# Side-chain edits in a minibinder against a bacterial protein-tyrosine-phosphatase

The site on this bacterial protein-tyrosine-phosphatase posed a mixed chemical problem. A loop bearing leucine and tyrosine side chains lay beside an acidic helix, with arginines at the margins, so a binder had to accommodate nonpolar surface and both kinds of charge.

Target sequence: MKKRVLFVCLGNICRSPAAKAIFSKLAADREWAHSLEIDSAGTGGWNVGEPADERMREHAARRGYQVNHRARKFDRNTDFDQFDMIIGMDDENIRRLRSLARNGNDLKKIRRMTEFSRLYGYSSVPDPYYGGEEGFELVMDLLEDALEGLLEVIVKPEFR

Starting 76-residue minibinder: SLMEVIRENERELKRILGKYYKSFKEFARHLKDYRLFEKFMRLFAKRRLKSPRLRREAYRLARKISRQLRRRGLAR

Computed backbone of the complex, before any changes:
């Protein structure tokens, strides 16, 4: 059974495109690519059509990930139906996703990225946009950690 | 505390990590469990240090600090 996972942040140019790239590579490396559909979207629409942030692409590339995503806006009328898990990066993402949820089924799909963390106790993947080089490195560290944990959960029979 | 053990190793940590020492301390505070310190330090160094020699030194120091944490009951 194919699992459909959507990563969501505000602008869809840093955190969620990186999450898509990392998770796609992790899945491929462990021969799970055929079992997953992976995408990302933003709660805001002002970057629609833009490539991922150049700095985010550069930091990801240093670790062997290619971030090729073009920004798109989260669509409550299609995305809740097309994905099994919708994962927000921070409190604002989660609040916005909950406000867009149409019913209890939609609400059940909303998850927080860091709930899958194994190493770090951060409650959010912070927005790196204004944070300098180490801000992007922190995002990569947090995402790699949490996405390893997500893959372990999602391959289990009792998934959800 | 973890920060006390880090301070006791500060000279070696600064020499090995260089400009990354400050962020290293900040990230270490966010570990879920100090039993994970060695894994944390190995990953941190691997991602930031280019020198294989410095990486090996970091890995050795990670084991040393992990032992110190266990002896103090901080990484049970």

All structures and outcomes described here were computed rather than measured. Each variant was made from the best design so far, called the parent sequence. Residues belong to the binder unless labelled as the target's.

## 1. F40L/R48Q

In helix 3, F40 rested against target L119 and Y120, while R48 formed salt bridges with target E134 and D141 near target R63. For the F40L/R48Q variant, binding was expected to be far weaker than the parent's. The binder could not be placed reliably, leaving its contacts unknown. Loss of charge pairing, aromatic surface or both may have been responsible.

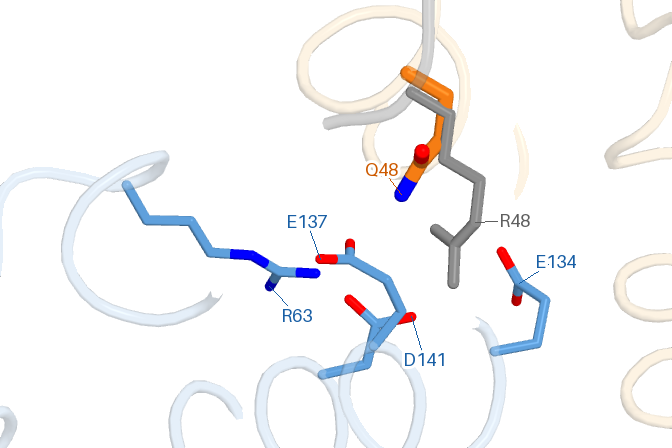
R48Q laid onto the parent's pose near target R63, E134, E137 and D141, with the old side chain gray, the new one orange and target residues blue. Each close-up shows one of several predicted models, with close polar atoms joined by dashes; the text goes by what most predictions agree on, which may be fewer bonds.

## 2. M41L

M41, in helix 3, had no stable contact with the target. With M41L, predicted binding held steady, and the parent sequence was retained. Leucine likewise made no lasting contact, which probably explained why this nonpolar exchange was tolerated.

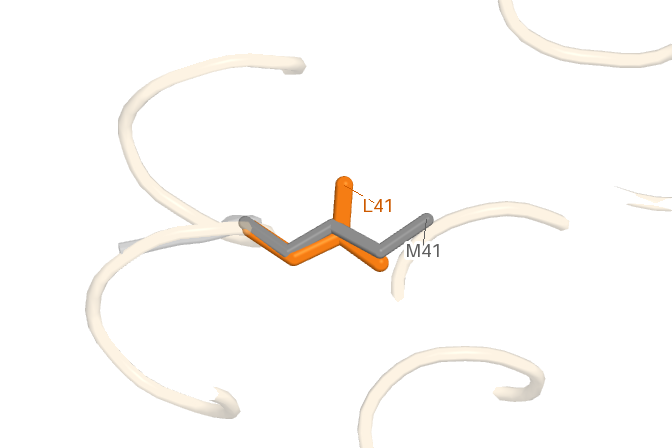
M41L, with no target residue close enough to draw.

## 3. F27M/L31M

The binder was changed by F27M/L31M. F27 in helix 2 had touched target L138, and L31 in the following loop had touched target L119. Predicted binding was enhanced, and the variant became the parent sequence. M27 reached target Y120, L138 and D141, whereas M31 only grazed target L119. The broader contact at position 27 may have helped, although the edits were not tested separately.

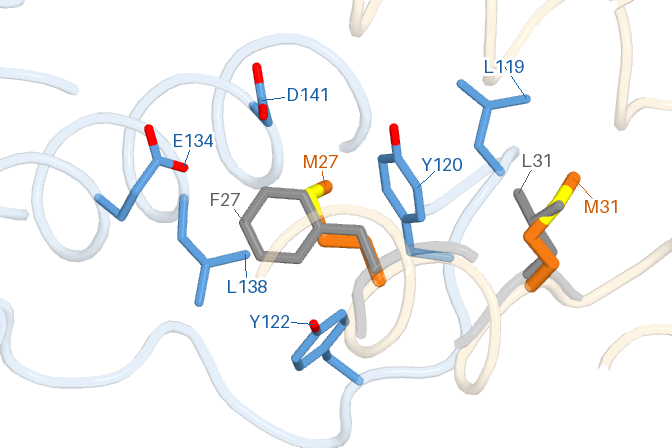
F27M and L31M with target L119, Y120, L138 and D141.

## 4. K32Y/F40Y

Loop residue K32 hydrogen-bonded to the backbone of target S117, shared a main-chain hydrogen bond with target L119, and lay along target L119 to G121. F40 touched target Y120. For K32Y/F40Y, the prediction was much weaker binding than the parent's. Y32 kept the main-chain bond but lost the hydrogen bond to target S117, while Y40 contacted target L119 and Y120. The lost bond, or the cost of accommodating a hydroxyl at position 40, could have contributed.

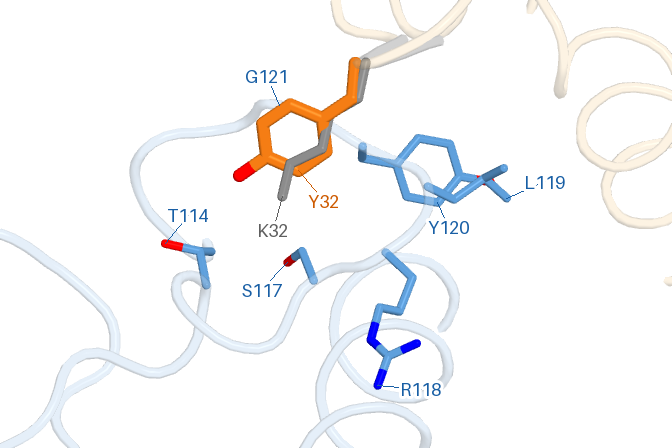
K32Y beside target S117, L119, Y120 and G121.

## 5. M27L

M27 lay against target Y120, L138 and D141. With M27L, modelled binding stayed level with that of the parent sequence, which was kept. Leucine contacted target Y120, Y122 and L138, so the new tyrosine contact may have offset the lost aspartate contact.

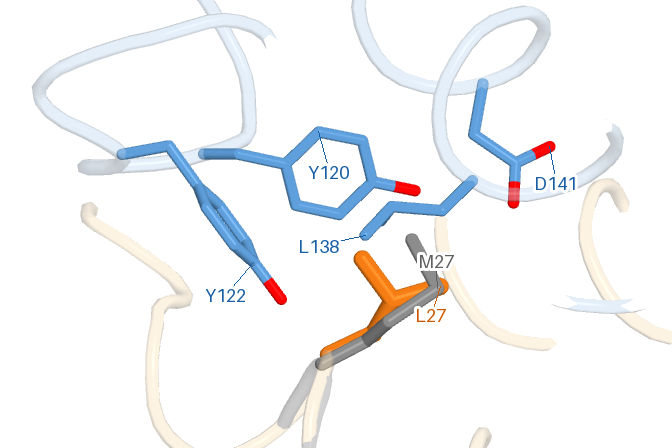
M27L among target Y120, Y122, L138 and D141.

## 6. S23A/M27Q

Helix 2 was changed by S23A/M27Q. S23 had hydrogen-bonded to target E134, and M27 had touched target Y120, L138 and D141. A gain in predicted binding followed, and both edits were carried forward.

Q27 hydrogen-bonded to target Y120 and D141 while still touching target L138, and A23 contacted target E134 without a hydrogen bond. Elsewhere, H30 gained a hydrogen bond to target Y122, and Y20 lost contact with target E134. Glutamine plausibly suited this partly polar patch by combining methionine-like reach with a neutral amide, but its contribution could not be separated from alanine's.

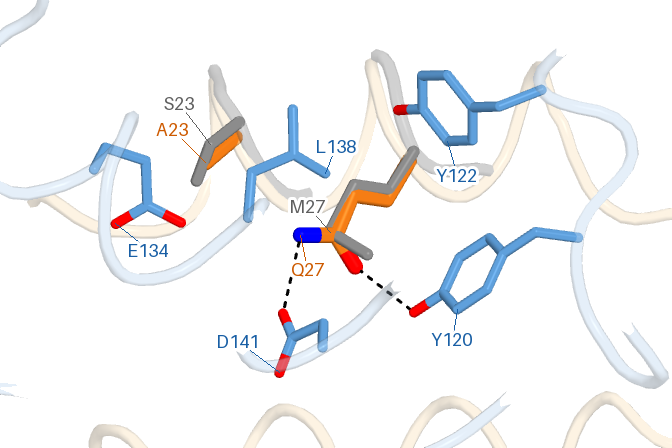
M27Q and S23A with target Y120, Y122, E134, L138 and D141.

## 7. L36N

L36, in helix 3, leaned on target L119. For the L36N variant, expected binding was on par with the parent's, and the edit was not adopted. Asparagine maintained the contact, suggesting that it did not require a hydrophobic side chain. K39 also ceased to lie near the like-charged target R118, without evident net benefit.

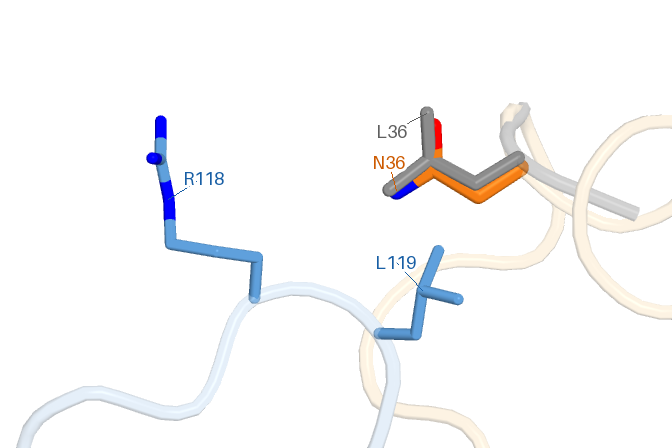
L36N beside target R118 and L119.

## 8. F40W/R47Q

F40 touched target Y120, and R47 in helix 3 formed a salt bridge with target E144 while lying against target R63. With F40W/R47Q, predicted binding deteriorated relative to the parent sequence.

W40 hydrogen-bonded to target Y120, and Q47 to target R63. However, the salt bridge disappeared, as did H30's hydrogen bond to target Y122 and K39's contact with target L119. These losses may have outweighed the new bonds and the relief of charge repulsion.

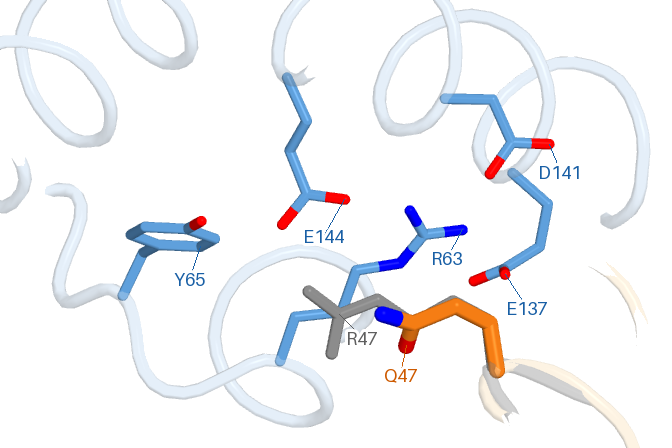
R47Q near target R63, Y65, D141 and E144.

## 9. Q27K/R47N

The edits Q27K/R47N replaced the glutamine bonded to target Y120 and D141 and the arginine paired with target E144. The result was a large impairment of modelled binding. K27 formed salt bridges with target E134 and D141 but no hydrogen bond to target Y120. N47 merely touched target R63, and H30 lost its hydrogen bond to target Y122. The new charge pairs apparently did not compensate, although neither edit could be blamed alone.

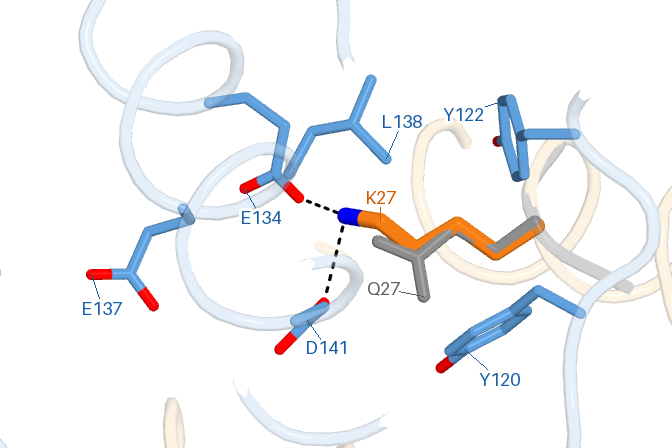
Q27K among target Y120, E134, L138 and D141.

## 10. K39L/R48Y

K39, in helix 3, touched target L119 near target R118, and R48 paired with target E134 and D141. For K39L/R48Y, binding was predicted to be far weaker than the parent's. No dependable binding geometry emerged. Tyrosine could not supply arginine's charge, a likely cause given the similar result of variant 1, though K39L may have contributed.

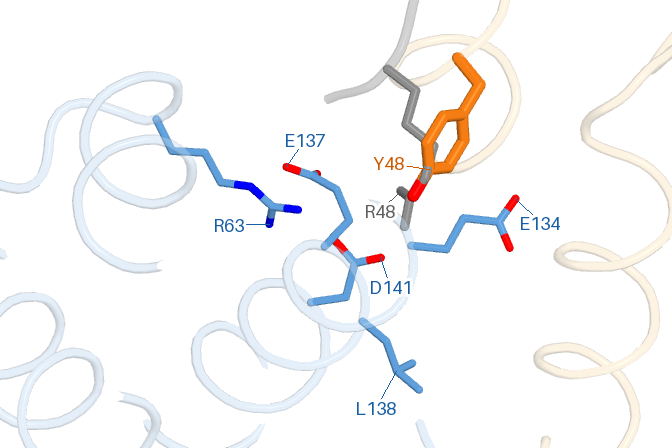
R48Y near target R63, E134, L138 and D141.

## 11. M31L

M31 made only glancing contact with target L119. With M31L, which restored the starting residue, computed binding improved, giving a new parent sequence. L31 settled against target L119 and Y120, and F40 gained contact with target L119 as K39 lost it. Branched leucine appeared to fit the target loop better than flexible methionine. This also suggested that the gain in variant 3 had come from F27M.

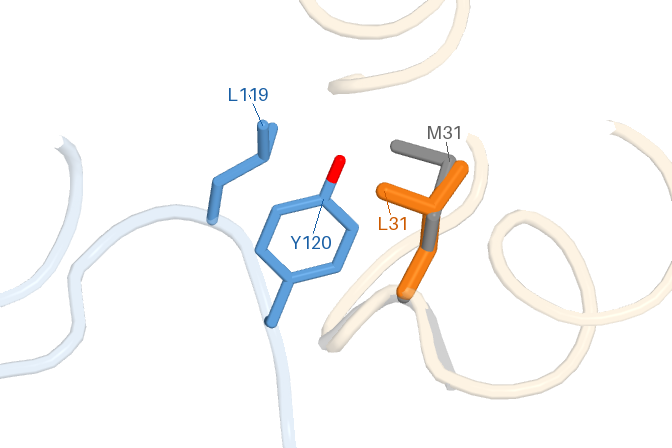
M31L beside target L119 and Y120.

## 12. R11K/K25A

The binder was changed by R11K/K25A, at positions in helices 1 and 2 that lacked persistent target contacts. There was no net effect on predicted binding, and the parent sequence stood. Neither new residue engaged the target, consistent with both lying outside the interface.

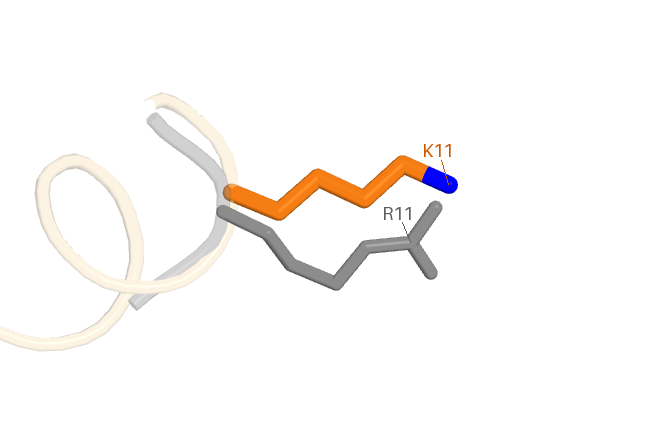
R11K, with no target residue within drawing range.

## 13. L31F/R47K

L31 contacted target L119 and Y120, and R47 paired with target E144 beside target R63. For the L31F/R47K variant, binding was expected to fall far below the parent's.

K47 retained arginine's contacts, while F31 kept only target L119. K32 lost its packing against target L119, and Q27 gained packing against target Y120. The larger ring may have disturbed the fit between the loops, but these modest contact changes did not explain so large a decline.

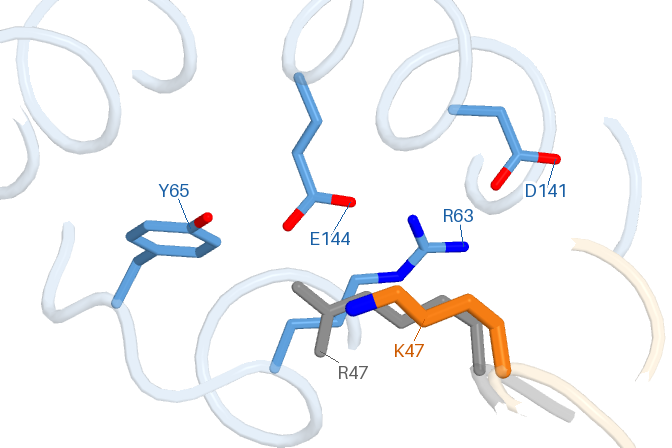
R47K near target R63, Y65, D141 and E144.

## 14. F40M/F44Y

In helix 3, F40 covered target L119 and Y120, while F44 brushed target E134 and D141. With F40M/F44Y, predicted binding was essentially unchanged, and neither edit was kept. Y44 hydrogen-bonded to target E134, and M40 touched only target Y120, against which Q27 gained packing and L31 lost it. The added hydrogen bond may have balanced reduced nonpolar contact.

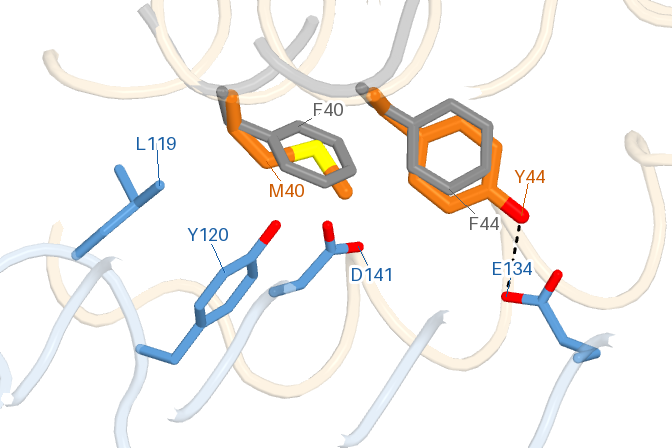
F40M and F44Y with target L119, Y120, E134 and D141.

## 15. E26M/R48D

The edits E26M/R48D replaced a helix 2 glutamate that skimmed target Y122 and the arginine paired with target E134 and D141. A severe loss of predicted binding followed. The binder's placement was too uncertain to assign contacts. In the parent's arrangement, aspartate would have faced the target's acidic helix, making repulsion a plausible cause, although E26M was not ruled out.

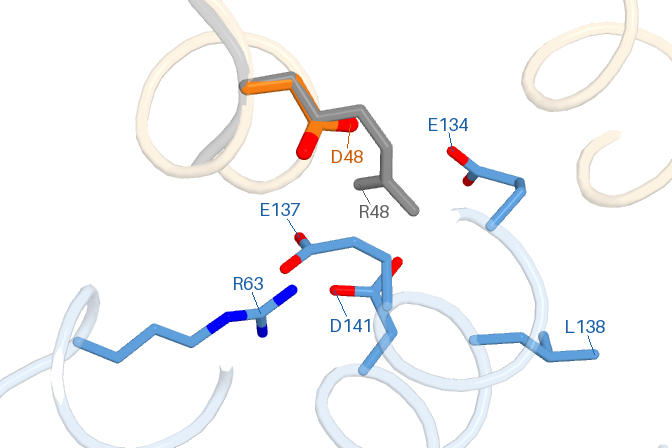
R48D laid onto the parent's pose near target R63, E134, E137 and D141.

## 16. A23R/L43A

A23 sat against target E134, and L43 in helix 3 lightly touched target L119. For A23R/L43A, expected binding was weaker than the parent's. R23 contacted target E134 without forming a salt bridge, and A43 made no consistent contact. F40 lost contact with target L119 as K39 gained it. Unpaired charge at position 23, or reduced support for F40 after shortening L43, may have been responsible.

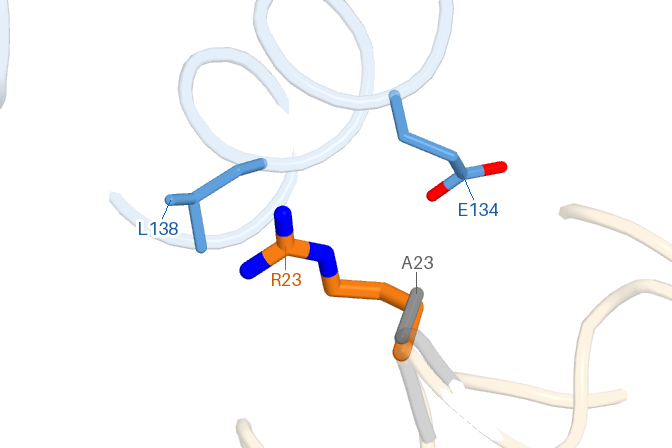
A23R beside target E134 and L138.

## Final design and target preferences

Variant 11 was the best design, with far stronger predicted binding than the start and a confidently modelled interface. Its net edits were S23A/F27Q.

Final sequence: SLMEVIRENERELKRILGKYYKAFKEQARHLKDYRLFEKFMRLFAKRRLKSPRLRREAYRLARKISRQLRRRGLAR

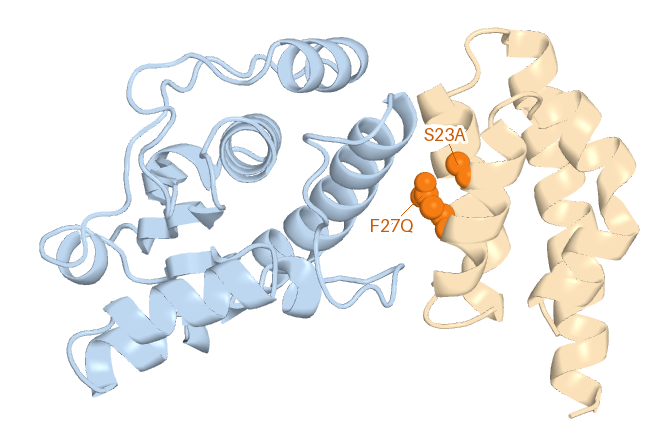
The final complex, with the target pale blue, the binder pale orange and side chains differing from the start as orange spheres.

Along the target loop, the predictions favored leucine over methionine at binder position 31, covering target L119 and Y120 together with F40. H30 and K32 supplied hydrogen bonds to that loop's backbone. Toward the acidic helix, they favored a neutral amide at position 27, linking target Y120 and D141, combined with a small residue at position 23. They also favored retaining R47 opposite target E144 and R48 opposite target E134 and D141, despite the nearby target R63.

The predictions argued against replacing either binder arginine, placing aromatic rings at positions 31 or 32, or combining A23R with L43A, although all of this evidence came from paired edits. Positions 11, 25, 36 and 41 tolerated the substitutions tried. New hydrogen bonds or salt bridges did not reliably improve predicted binding when existing contacts were given up in the same variant.